The target was a winged helix-turn-helix domain-containing protein from Thermoleophilia, possibly a single domain of it. The site spread over its strands and neighboring loops, from one helix to the C-terminal tail.

Target sequence: MEAATTGQGERLRAGELEVRPDEFLAVAAGERLELTARELELLTALLRRAGRIVSREELHVSVWGAPYRKSDRSVDVYVGKLRQKLEDALPGRRFIHTHFGFGYRLQAEFRP

Starting nanobody sequence: QWQLVESGGGLVQAGGSLRLSCTASGFAIIRQDMGWYRQTAGNEREWVAFIYAGGSTVYADSVKGRFTISRDNAKNTVYLQMNSLKPEDTAVYYCAATRYRGGQDDPYWGQGTPVTVSS

All structures and binding effects here were computed, and experiments might show otherwise. Residues are numbered sequentially along each chain, without an antibody numbering scheme. Each nanobody mutant was made from, and compared with, the best design so far, called the template.

Glycine 55 to asparagine in CDR2, together with proline 107 to alanine in CDR3, was favored by the calculation. Position 55 still only grazed target Glu109, and position 107 still rested on target Phe100. Elsewhere, binder Tyr100 gained a hydrogen bond to the backbone of target Thr98. Neither mutation could be credited alone, and both entered the template.

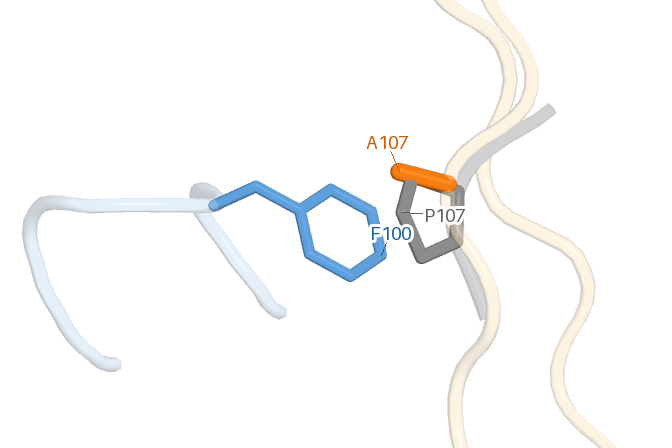
Proline 107 to alanine beside target Phe100, with the old side chain gray, the new one orange and the target blue. Each close-up shows one of several predicted models, with close polar atoms joined by dashes; the text follows the consensus of the predictions, so the two can differ.

Alanine 107 to methionine left the prediction about unchanged and was not kept. Both side chains lay against target Phe100, so the extra nonpolar bulk apparently added little.

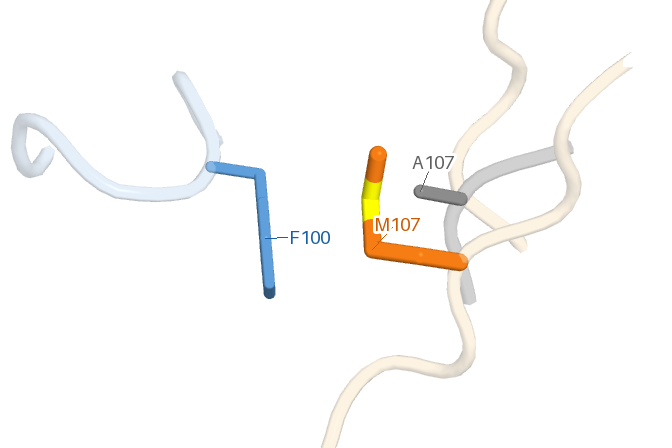
Alanine 107 to methionine beside target Phe100.

Aspartate 105 to tyrosine, in CDR3, was strongly disfavored. The aspartate had formed a salt bridge with target Arg83 and a hydrogen bond with target Thr98, whereas the mutant could not be placed reliably. A bulky, neutral ring probably could not replace the compact carboxylate.

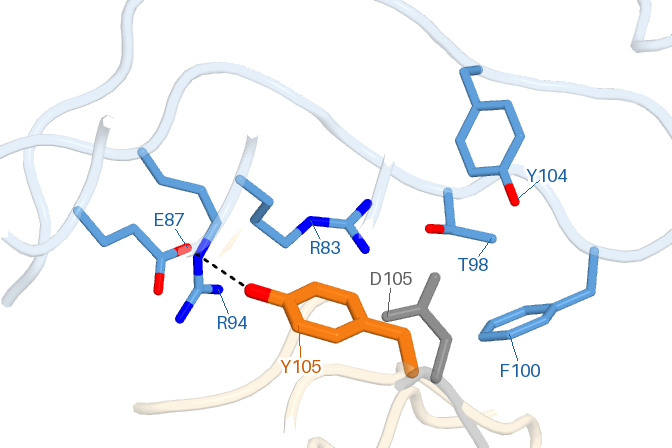
Aspartate 105 to tyrosine among target Arg83, Thr98 and Phe100.

Tyrosine 100 to glutamine, also in CDR3, made little difference to the calculation. Glutamine still touched target Arg83 but gave up the contacts with target Arg94 and His97 and the hydrogen bond to the Thr98 backbone, suggesting that these were dispensable. The template kept tyrosine.

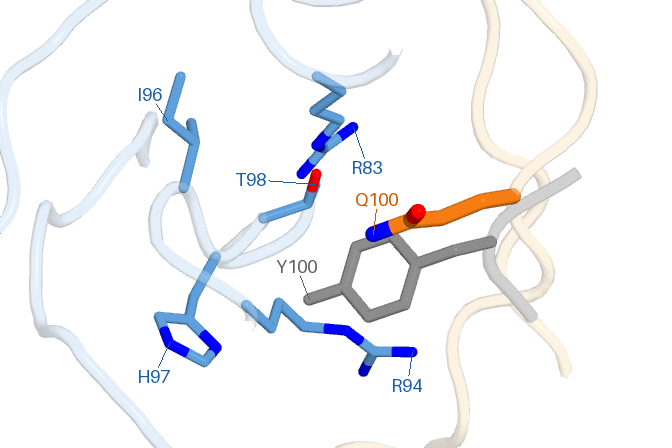
Tyrosine 100 to glutamine near target Arg83, Arg94, His97 and Thr98.

Glutamine 32 to glutamate, in CDR1, was favored and joined the template. Glutamine had found no steady partner, while glutamate formed salt bridges with target Arg94 and Arg111. Since the side chains are nearly alike in shape, the gain most likely came from setting a negative charge between these arginines.

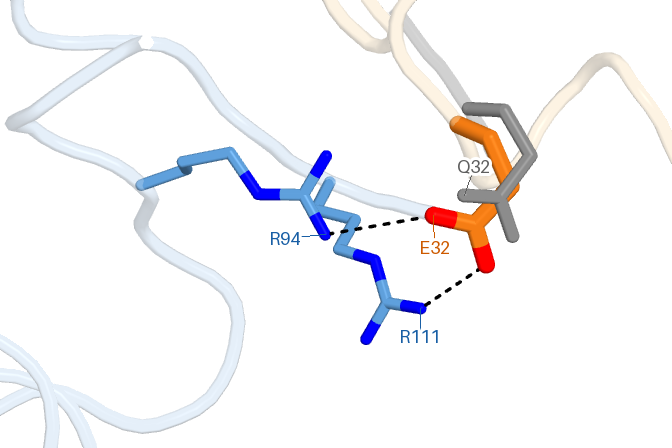
Glutamine 32 to glutamate with target Arg94 and Arg111.

Arginine 31 to valine in CDR1, paired with phenylalanine 50 to glutamine in CDR2, came out level with the template and was set aside. Valine kept the backbone hydrogen bond to target Arg111 and removed a positive charge beside it, but lost a bond to the target Pro112 backbone. Glutamine stayed against target His99 and added a hydrogen bond to the target Thr98 backbone. Gains and losses may have cancelled.

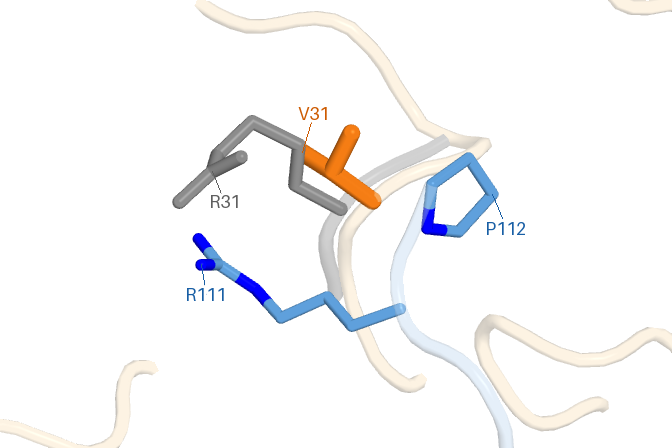
Arginine 31 to valine beside target Arg111 and Pro112.

Aspartate 33 to serine in CDR1, with tyrosine 52 to lysine in CDR2, was heavily disfavored by the calculation, and no dependable binding geometry emerged. The aspartate had paired with target Arg94 and hydrogen-bonded to His97. The tyrosine had lain across target His97, His99, Arg105, Gln107 and Glu109. Removing an acid and adding a base plausibly suited this arginine-rich surface poorly, as did losing the ring, but the effects could not be separated.

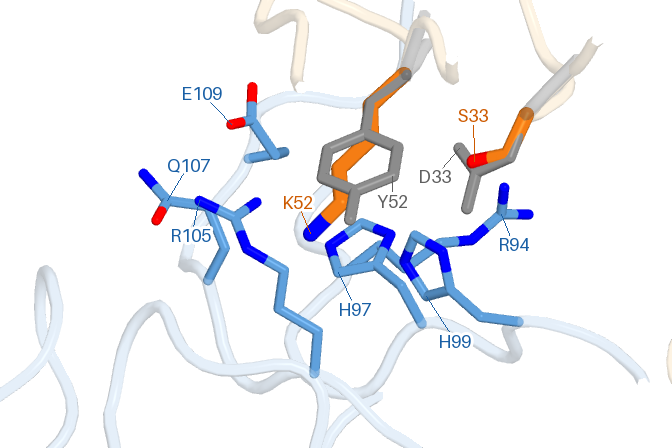
Tyrosine 52 to lysine and aspartate 33 to serine, laid onto the earlier pose, near target Arg94, His97, His99 and Arg105.

Tyrosine 100 to asparagine was disfavored. The short amide scarcely reached target Arg83 and lost the contacts with target Arg94 and Thr98. Glutamine had shed those too without penalty, so reaching Arg83 may have been what mattered, although the template had changed in between.

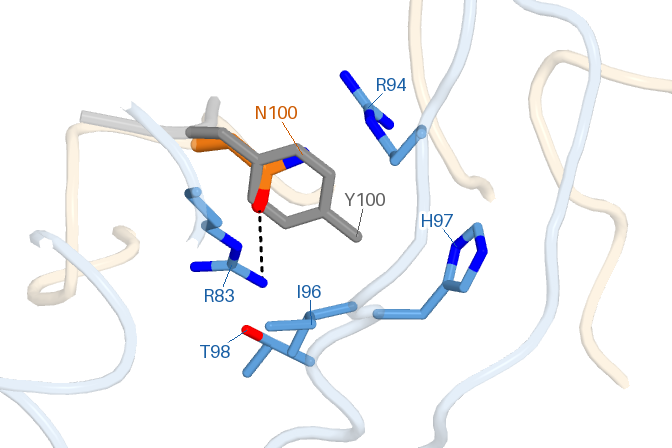
Tyrosine 100 to asparagine near target Arg83, Arg94 and Thr98.

Arginine 31 to alanine, combined with glutamate 32 to asparagine, was disfavored by the calculation. Position 31 lost its hydrogen bonds to the target's tail, and position 32 its salt bridges to target Arg94 and Arg111. The missing negative charge was a likely cause, though either mutation could have contributed.

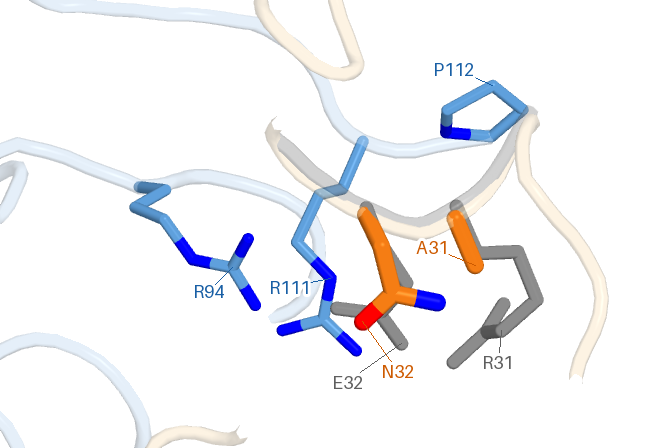
Arginine 31 to alanine and glutamate 32 to asparagine near target Arg94, Arg111 and Pro112.

Phenylalanine 50 to serine was favored and was carried forward. The ring had leaned on target His99, which serine hardly touched. Instead, the binder's framework Trp47 now lay against that histidine and hydrogen-bonded to it, while binder Glu46 met target Phe102. The smaller side chain probably let the framework settle against the target.

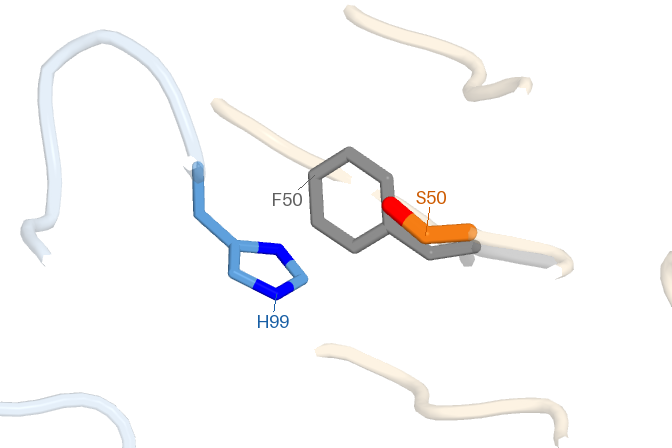
Phenylalanine 50 to serine beside target His99.

Tyrosine 52 to histidine gave a mutant that the calculation disfavored. Histidine still touched target His97 and Glu109 and hydrogen-bonded to Arg105, but it lost the bond to His99 and the packing against His99, Arg105 and Gln107. The smaller ring seemed unable to cover this patch of the target.

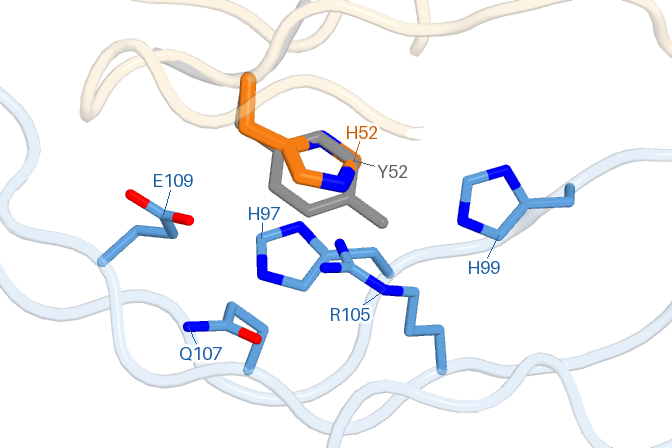
Tyrosine 52 to histidine among target His97, His99, Arg105, Gln107 and Glu109.

Alanine 107 to proline, a return to the starting residue, was neither favored nor disfavored, and alanine stayed. Proline contacted target Phe100 as alanine and methionine had. This tolerance hinted that the first mutant owed more to binder Asn55, though that residue's faint contact offered no explanation.

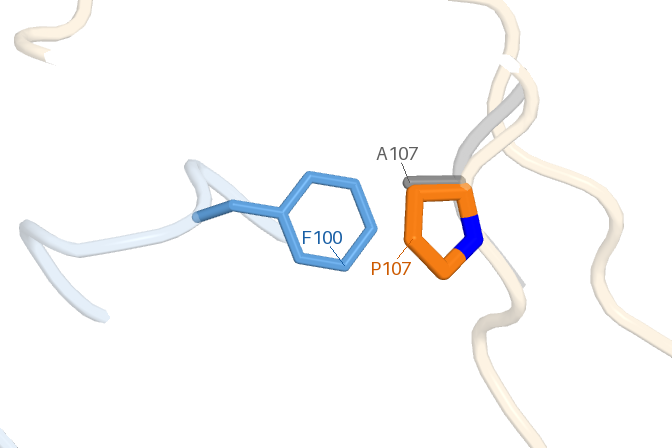
Alanine 107 to proline beside target Phe100.

Aspartate 106 to tyrosine, in CDR3, had no clear computed effect and was not adopted. Either residue merely brushed target Phe100, which may explain why so large a chemical change mattered so little.

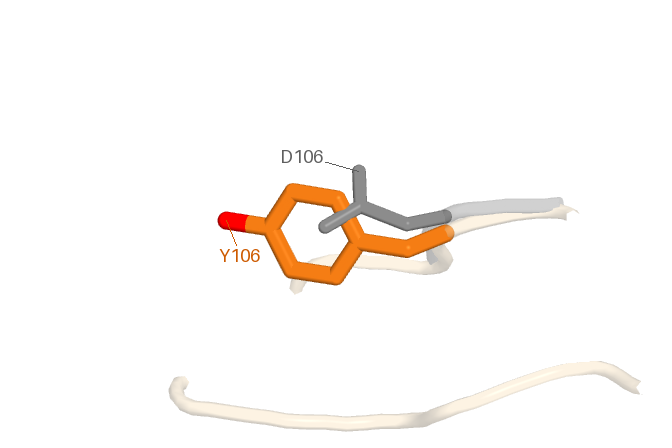
Aspartate 106 to tyrosine, with no target residue close enough to be drawn.

Valine 58 to glutamate, in CDR2, was strongly disfavored by the calculation. Valine had rested against target Arg105, and glutamate kept that contact while adding a salt bridge. Binder Tyr52 lost touch with target Gln107, but the contacts did not account for so large a penalty. One possibility was that stripping water from the carboxylate cost more than the ion pair returned.

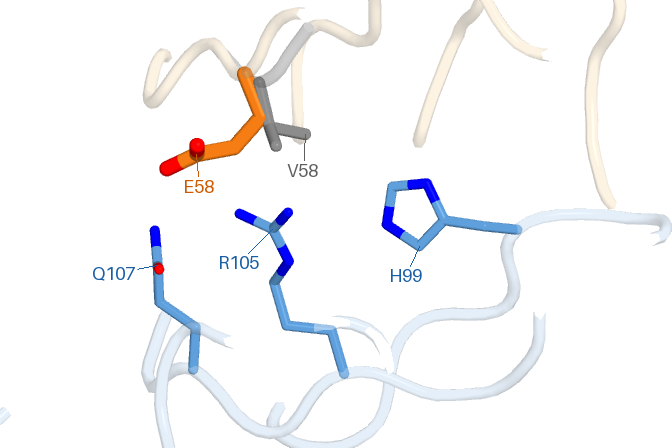
Valine 58 to glutamate near target His99, Arg105 and Gln107.

Glycine 103 to serine, in CDR3, was disfavored. Glycine had skimmed Gly80, Arg83 and Gln84 on the target helix, whereas serine sat against target Val77. The new contact did not explain the result; perhaps the loop needed glycine's backbone freedom.

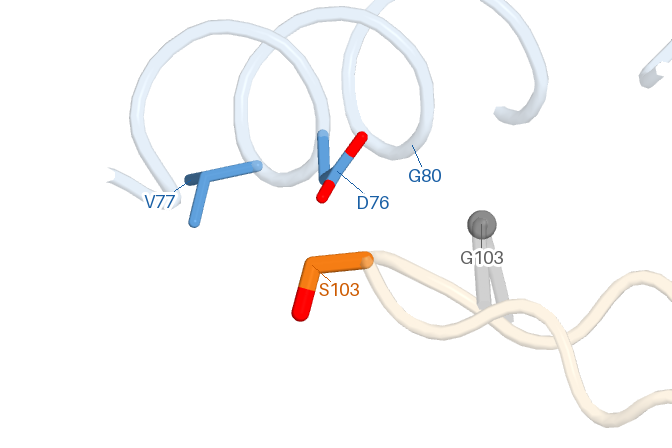
Glycine 103 to serine, with the old binder laid onto the new pose, near target Asp76, Val77 and Gly80.

Arginine 31 to asparagine was disfavored by the calculation. It removed the like charge beside target Arg111 and kept the backbone hydrogen bond there, but the bond to target Pro112 disappeared and binder Ala53 no longer lay against Arg111. The Ala53 contact had also vanished in the disfavored mutant carrying Ala31, yet survived in the neutral one carrying Val31. The fit against the tail may therefore have mattered more than charge repulsion.

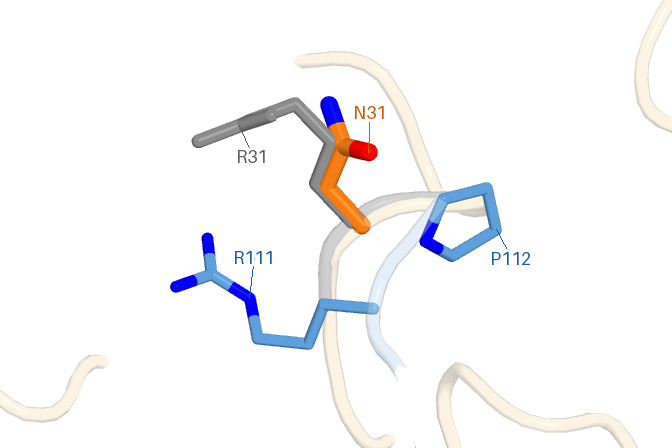
Arginine 31 to asparagine beside target Arg111 and Pro112.

The best design carried glutamine 32 to glutamate, phenylalanine 50 to serine, glycine 55 to asparagine and proline 107 to alanine. The calculation strongly favored it over the starting nanobody and predicted its interface with confidence.

Final nanobody sequence: QWQLVESGGGLVQAGGSLRLSCTASGFAIIREDMGWYRQTAGNEREWVASIYAGNSTVYADSVKGRFTISRDNAKNTVYLQMNSLKPEDTAVYYCAATRYRGGQDDAYWGQGTPVTVSS

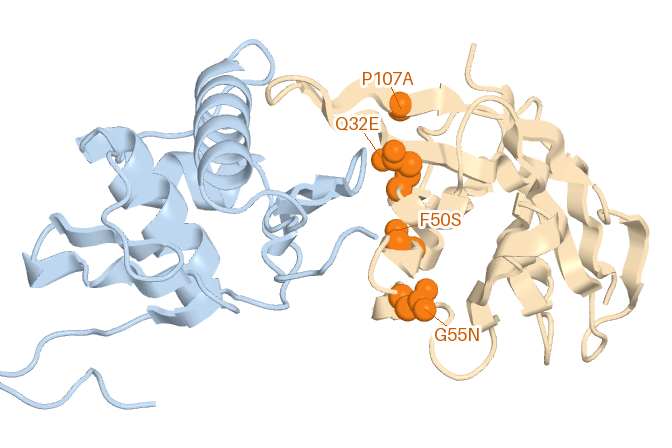
The final complex, with the target pale blue, the binder pale orange and the side chains that differ from the start as orange spheres.

Overall, the predictions favored a binder with well-placed acids: Glu32 and Asp33 facing target Arg94, Glu32 also reaching target Arg111, and Asp105 facing target Arg83. They also favored aromatic coverage, with binder Tyr52 spread over the target's strands and framework Tyr37 and Trp47 against target Phe100 and Phe102, respectively. In the binder, position 50 did best with a small serine, position 100 with a side chain long enough to reach target Arg83, and position 103 with glycine, while positions 106 and 107 tolerated the changes tried.

The predictions argued against replacing binder Asp105 with a bulky neutral residue, shrinking Tyr52, or exchanging Arg31 for asparagine. They also preferred nonpolar valine to glutamate at binder position 58, so even on this arginine-rich surface a new salt bridge did not guarantee better predicted binding.